Side-chain replacements in an antibody Fv against a bacterial ABM domain

The target is a bacterial ABM domain-containing protein: MATAVVVQYRTRPGAAEENQRSIERVFGELAELHPEGLRYTALRMPDGVGFVHVAIVEGETALTDLPAFREFQAGAADRMAEPPVVTRAAVIGAYHP

The starting binder is an antibody Fv: VH: QVQLQQSGPRLVRPSQTLSLTCAISGDSVSSADYEWSWIRQSPSRGLEWLGRTYRIFAWVNDYAVSVKSRITVNPDTSRNQFTLQLNSVTPEDTALYYCARAKVFDESGYFDYWGQGTLVTVSS VL: QSALTQPASVSGSPGQSITISCTGTSSDVGGVGGATWYQQHPDKAPKVLLYYASERASGVSSRFSGSKSGNTASLTISGLQAEDQADYHCSSETSSNQYVFGGGTKLTVL

The two are predicted to dock like this:
Amino acid sequence: MATAVVVQYRTRPGAAEENQRSIERVFGELAELHPEGLRYTALRMPDGVGFVHVAIVEGETALTDLPAFREFQAGAADRMAEPPVVTRAAVIGAYHP
Amino acid sequence: QVQLQQSGPRLVRPSQTLSLTCAISGDSVSSADYEWSWIRQSPSRGLEWLGRTYRIFAWVNDYAVSVKSRITVNPDTSRNQFTLQLNSVTPEDTALYYCARAKVFDESGYFDYWGQGTLVTVSS
Amino acid sequence: QSALTQPASVSGSPGQSITISCTGTSSDVGGVGGATWYQQHPDKAPKVLLYYASERASGVSSRFSGSKSGNTASLTISGLQAEDQADYHCSSETSSNQYVFGGGTKLTVL
């Protein structure tokens, strides 16, 4: 049974580009390490400051074991306009050819 | 092995603030994979979740509606612990207080590690 | 007071089976996370038995089983033993990021 964590937030004006660069470093690291049991998507919304992350973690993968994730995490509060909204949802379908 | 060790006073006077601490060993309070809760138990209300703290990107707190106006749960990364502060207590806040851990990425939300419990009496 | 409804007590004899119910709503027990069951002996913290209504936690005997139908979860204990005498709690995480518990069920083994 897979569970998704959905994180939604907005950055301050002027912080969105740094936020995106920090996220891109996380995904660069993931592309090299290929951790098992992690499916992760990060989205920037049309307003330019909204972000949505969807992550599925199965098994023993720990996001805080990733140096780039710790770096993203360390700067995130300073970039956010308000606290993030976190929702847990069941995965009812996923398609990746 | 993960362990949760509680500390704090067992007697609190009405209108004062109840403060408890939960020290964590074998894990990190700032881990993005776990959340840290306070739960209390009384004969009249059974088990009652009070609130949690966890860090996904930034620190997030969620509090039970019934205590939201009086509760604060604070992480302390330097001591690897988290605290409960419950303001303006009344005798109805007399209970056995537990801290507990759950996985962020598990929708079942079960609490897999619990502290030893602290019986707090609110009385004149 | 309790968000989830459990019987206050149940009893059985050694070797028998018993079932404890936990009724909630579509926003908690009826949701995708289902129910979690805890066993609590006197003076000890609760210990998880089942989660997602029917999945056994590590080290839990197969005598403990669970099911869910609609908004009601059931814990079944087969082959009752004296050490099963305890309080049993159900819980669920709601769609509004709250955790809710039943009022608890005291099991007496005669």

Heavy-chain and light-chain residues carry the prefixes H: and L:, and target residues carry none. Numbering runs sequentially along each chain and follows no antibody scheme.

The site spans the target's strands and neighbouring helices. In the starting model, CDR-H2 meets a largely nonpolar pocket lined by Val7, Tyr9, His53, Phe69, Phe72 and Met80. CDR-H3 lies against Val5, Ala55 and Val57, and both antibody chains approach Arg88. All structures and effects described here are computed predictions about the interface, not measurements. Each design is made from the best one so far, called the parent.

If H:Tyr54Phe is introduced into the binder, binding is predicted to improve. This CDR-H2 ring rests against Val86 with or without its hydroxyl, and a purely nonpolar ring may suit the valine better. Nearby, H:Ala32 leaves Phe69, while H:Asp33 shifts from Ala62 toward the like-charged Glu60 and hydrogen-bonds to the Thr61 backbone, so the benefit could be partly indirect. This design becomes the parent.

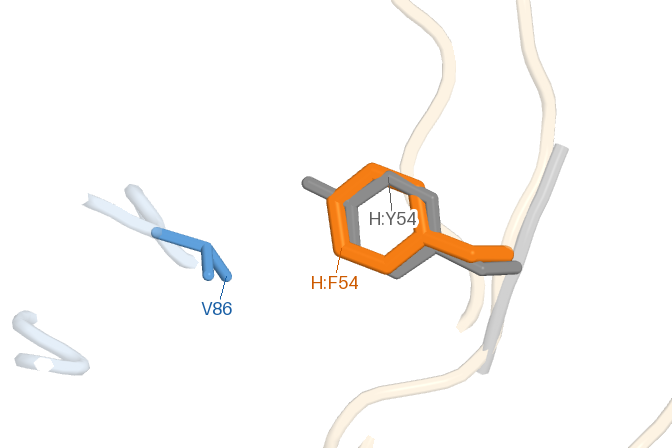
H:Tyr54Phe beside Val86, with the old side chain gray, the new one orange and the target residue blue. These views use one predicted model apiece and draw its polar contacts as dashes; the discussion ignores those that don't recur across predictions.

In the design with H:Arg55Tyr and H:Asp106Ser, predicted binding is about as strong as in the parent. The CDR-H2 tyrosine lies against Gln73, as the arginine does. In CDR-H3, the aspartate only grazes Val57, Glu58 and Gly59, whereas the serine's backbone hydrogen-bonds to Thr3. L:Tyr52 loses its own bond to Thr3, suggesting an even exchange. Neither replacement is kept.

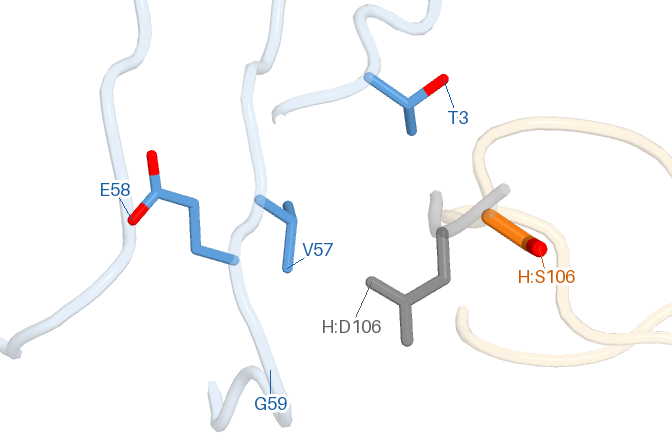
H:Asp106Ser with target residues Thr3, Val57, Glu58 and Gly59.

When H:Asp106Ser and H:Gly109Pro are introduced, the modelled complex is about as tight as before. The serine brushes Thr3 and Arg88, and the CDR-H3 proline settles against Arg88 where glycine has no steady contact. L:Tyr99 loses its hydrogen bond to that arginine, which may offset the added packing. The parent is unchanged.

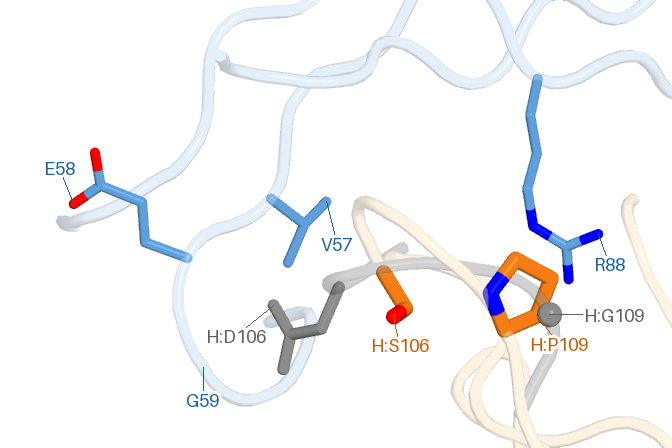
H:Asp106Ser and H:Gly109Pro with target residues Val57, Glu58, Gly59 and Arg88.

Swap in H:Phe57Trp and the Fv ends up a weaker predicted binder. The phenylalanine occupies the nonpolar pocket facing CDR-H2. Tryptophan keeps most of its neighbours, reaches Tyr40 and Leu63 and hydrogen-bonds to His53, but loses Met80. H:Asp33 also leaves Glu60 and loses its bond to Thr61. The larger ring may fit only by shifting the surrounding interface, and it is not kept.

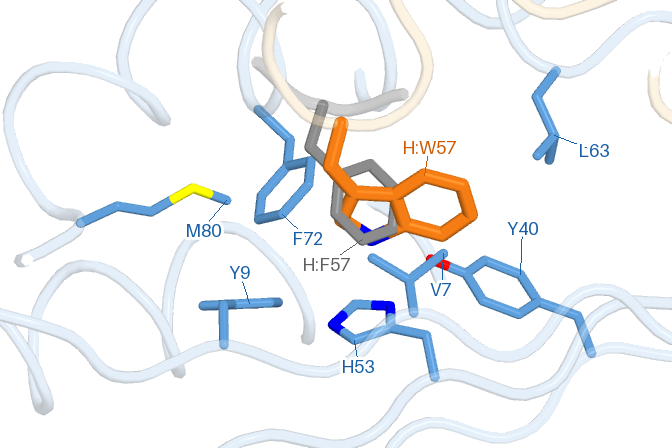
H:Phe57Trp among target residues including Tyr40, His53, Leu63 and Met80.

Carrying L:Glu93Gln, the Fv is expected to be a far weaker binder than the parent. The CDR-L3 glutamate forms a salt bridge with Arg88, whereas glutamine, similar in size but neutral, offers only a hydrogen bond. Although heavy-chain contacts shift too, the likeliest cause is the lost charge, particularly since the positive H:Arg52 also lies near Arg88. The glutamate stays.

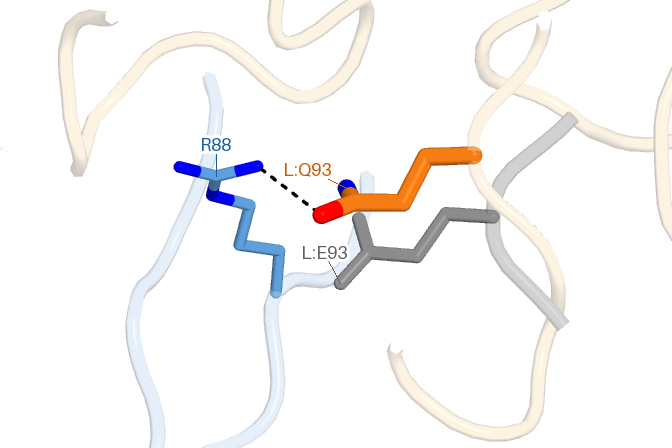
L:Glu93Gln beside target residue Arg88.

Once H:Phe57Ser is in place, the Fv is predicted to bind far more loosely. The model cannot place this variant reliably, so its new contacts are uncertain. A small polar serine would presumably leave empty much of the pocket that phenylalanine fills. The parent is retained.

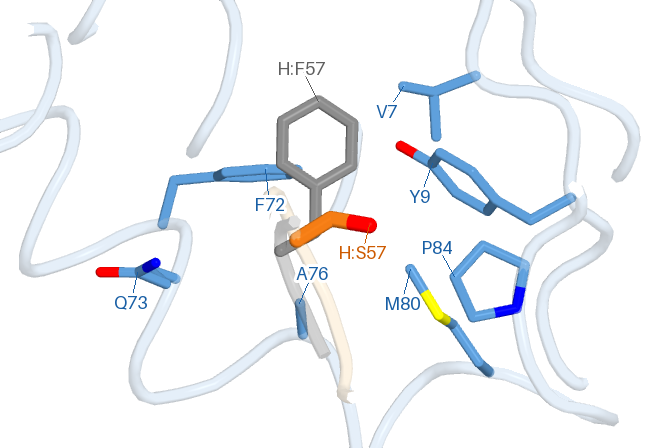
H:Phe57Ser with target residues including Val7, Tyr9, Phe72 and Met80.

If H:Ile56Trp and H:Phe105Tyr are introduced together, predicted binding weakens greatly. In CDR-H2, isoleucine touches Val7 and Val86; tryptophan leaves Val86, extends to Ala55, Leu63 and Phe69, and bonds to Gln73 through its backbone. In CDR-H3, tyrosine keeps the phenylalanine's contacts with Val5 and Val57 but loses Ala55. The enlarged side chains may compete for space, though neither can be blamed alone. Both are discarded.

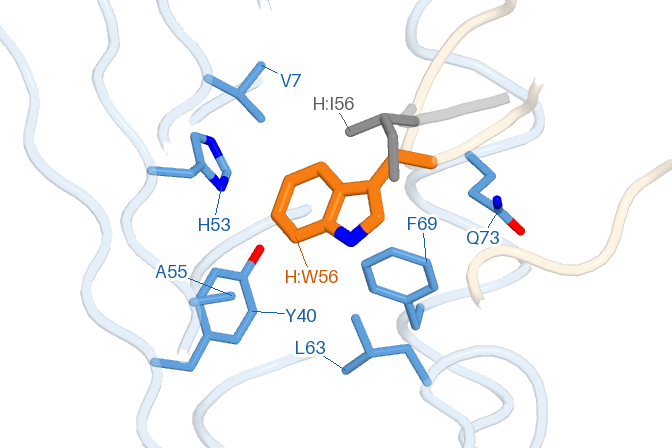
H:Ile56Trp with target residues including Val7, Ala55, Leu63, Phe69 and Gln73.

In the H:Gly109Asp design, computed binding is about as strong as in the parent. An acid near Arg88 could in principle form a salt bridge, but this one only skims the arginine. L:Tyr99 loses its hydrogen bond to Arg88 while L:Asn97 gains one to the Val86 backbone, plausibly leaving little net change. Glycine is retained.

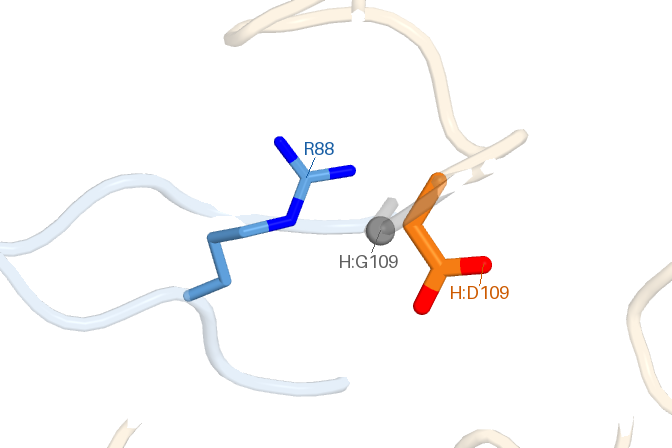
H:Gly109Asp beside target residue Arg88.

When H:Phe57Tyr and L:Glu55Phe are introduced, the modelled complex is far weaker. Tyrosine preserves the pocket contacts and adds hydrogen bonds to Tyr40 and His53, while H:Asp33 loses its bond to Thr61. In CDR-L2, glutamate and phenylalanine alike scarcely reach Met1. Burying a hydroxyl may cost more than the new bonds repay, but the light-chain replacement could also contribute. Neither is carried forward.

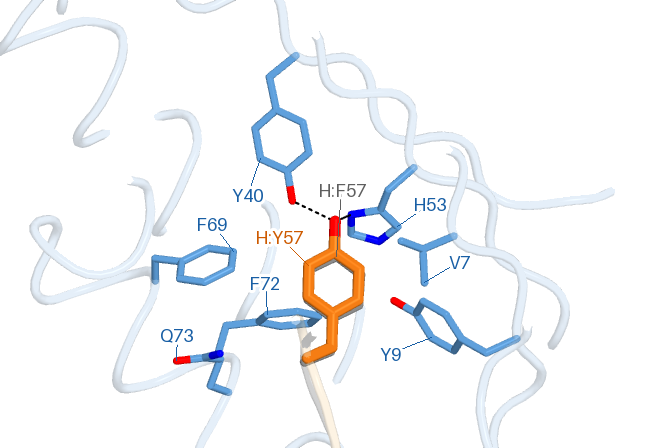
H:Phe57Tyr among target residues including Tyr9, Tyr40, His53 and Phe72.

Swap in H:Phe105Leu and the Fv ends up with weaker predicted binding. Leucine still meets Val5 and Val57 but no longer Ala55, and H:Tyr34 loses a hydrogen bond to Glu60. Both side chains are nonpolar, which suggests that the broad ring covers this strand surface better. Phenylalanine stays.

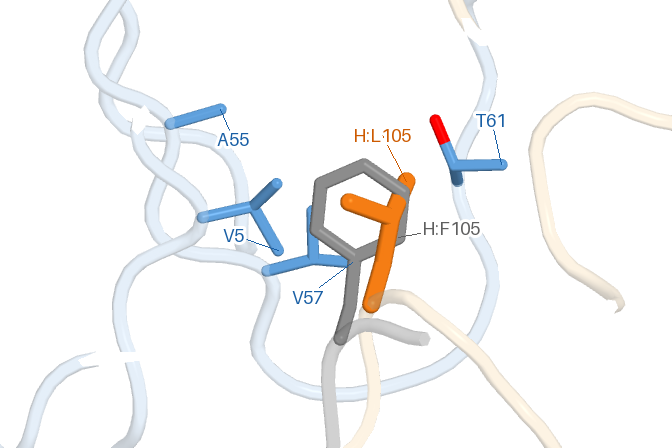
H:Phe105Leu with target residues Val5, Ala55, Val57 and Thr61.

Carrying H:Val104Ile and L:Glu55Asp, the Fv is expected to be a stronger binder than the parent. The CDR-H3 isoleucine, like valine, makes only glancing contact with Val5 and Arg88, and the shorter light-chain acid loses its faint contact with Met1. These contacts do not explain the gain, and neither replacement is tested alone. The design with both becomes the parent.

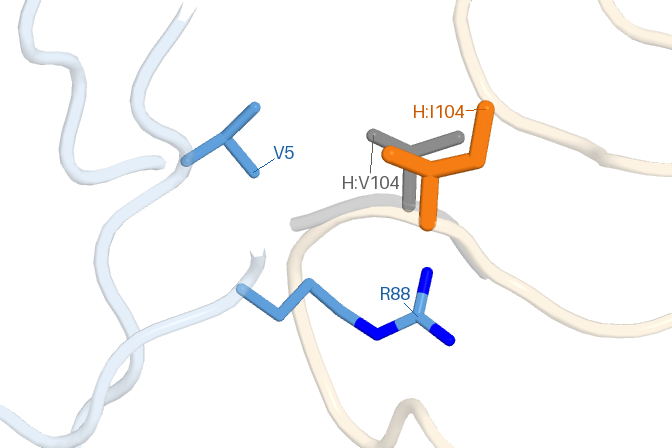
H:Val104Ile with target residues Val5 and Arg88.

Once H:Arg55Tyr and H:Gly109Pro are in place, the Fv is predicted to bind far more loosely. Tyrosine adds hydrogen bonding to the existing contact with Gln73, and proline presses on Arg88, which glycine only grazes. H:Asp33 meanwhile leaves Glu60 and loses its bond to Thr61. Each replacement is tolerated alongside H:Asp106Ser in the earlier parent, so the loss may depend on the combination or the new background. Neither is kept.

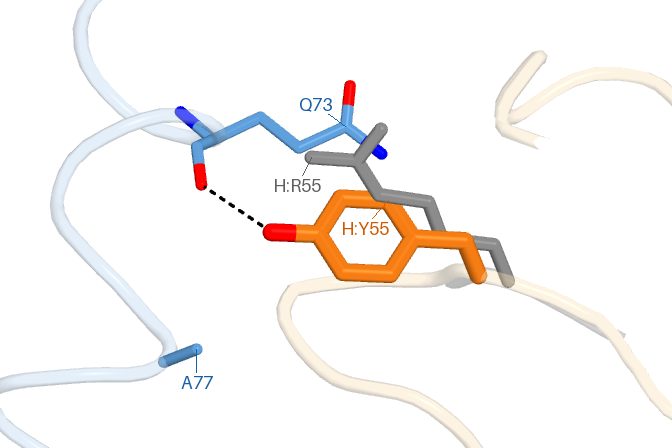
H:Arg55Tyr with target residues Gln73 and Ala77.

If H:Asp106Ser is introduced alone, predicted binding stays about the same. In this parent the aspartate hydrogen-bonds to the Gly59 backbone, and serine does likewise. A small polar side chain appears sufficient here, charged or not. The parent stands.

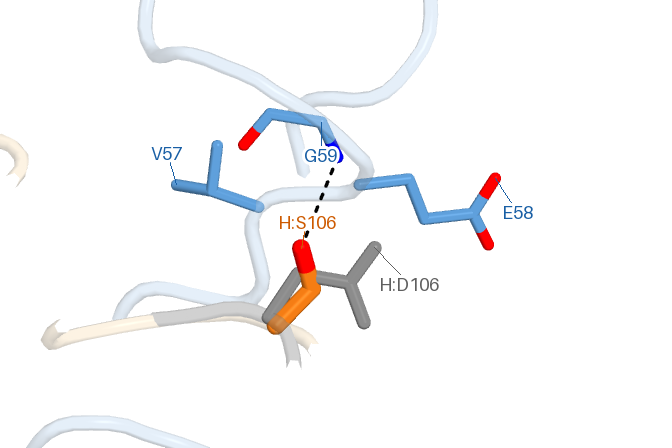
H:Asp106Ser with target residues Val57, Glu58 and Gly59.

In the H:Arg55Ser design, computed binding is far weaker than in the parent. Arginine lies against Gln73, which serine hardly reaches. H:Ile56 gains a backbone bond to Gln73 but leaves Val86, H:Phe57 loses Met80, and H:Ser108 loses Arg88. The long side chain may therefore help seat its whole loop, and it is retained.

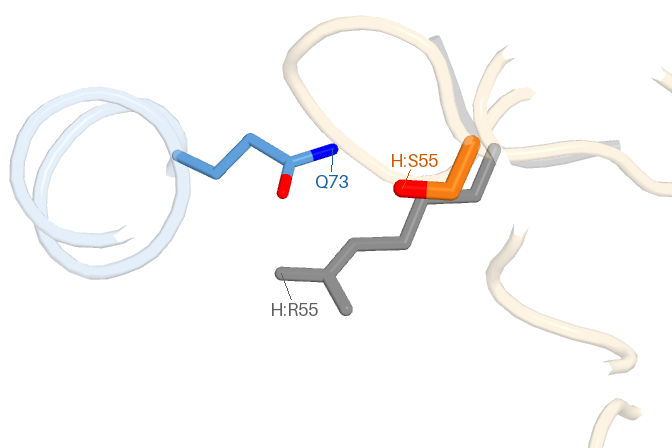
H:Arg55Ser beside target residue Gln73.

When L:Val32Tyr is introduced, the predicted strength of the complex is essentially no different. Either CDR-L1 side chain rests on Ala90, and the larger ring seems to find nothing further to grip. Valine stays.

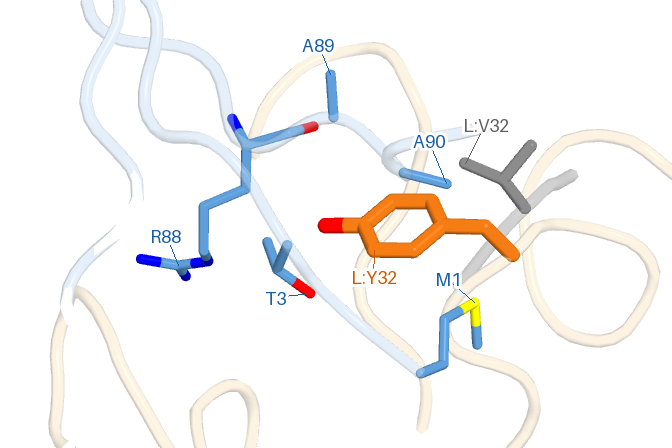
L:Val32Tyr with target residues Met1, Thr3, Arg88, Ala89 and Ala90.

The best design overall carries H:Tyr54Phe, H:Val104Ile and L:Glu55Asp, and is predicted to bind far better than the starting Fv. Its sequence is: VH: QVQLQQSGPRLVRPSQTLSLTCAISGDSVSSADYEWSWIRQSPSRGLEWLGRTFRIFAWVNDYAVSVKSRITVNPDTSRNQFTLQLNSVTPEDTALYYCARAKIFDESGYFDYWGQGTLVTVSS VL: QSALTQPASVSGSPGQSITISCTGTSSDVGGVGGATWYQQHPDKAPKVLLYYASDRASGVSSRFSGSKSGNTASLTISGLQAEDQADYHCSSETSSNQYVFGGGTKLTVL

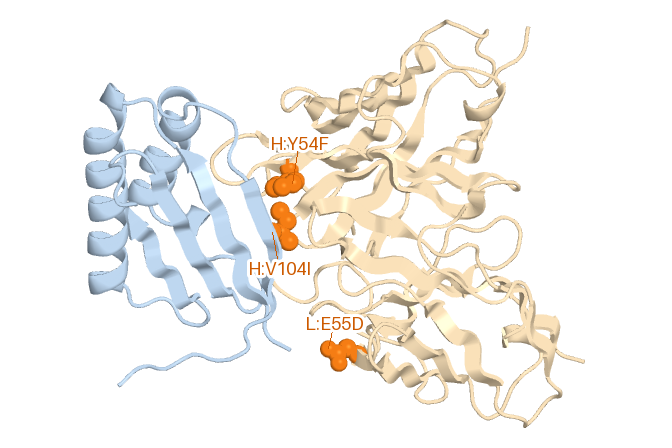
The whole final complex, with the target pale blue, the binder pale orange and the side chains that differ from the start as orange spheres.

Against this target, the predictions favor closely fitted nonpolar side chains together with negative charge at Arg88. They prefer H:Phe57 in the pocket, H:Phe105 over Val5 and Val57, and H:Phe54 on Val86, with H:Ile56 alongside. L:Glu93 and H:Glu35 supply the salt bridges to Arg88, although only the former is tested. A long side chain such as H:Arg55 is favored against Gln73, and H:Ile104 and L:Asp55 are favored as a pair. H:Asp106Ser, H:Gly109Asp and L:Val32Tyr are each tolerated without clear benefit.

The predictions argue against enlarging or shrinking H:Phe57, trimming H:Phe105 or H:Arg55, and neutralizing L:Glu93. They also disfavor H:Ile56Trp with H:Phe105Tyr, H:Phe57Tyr with L:Glu55Phe, and H:Arg55Tyr with H:Gly109Pro. Each of these pairs adds hydrogen bonding yet weakens predicted binding, so preserving the existing fit appears to matter more here than adding contacts.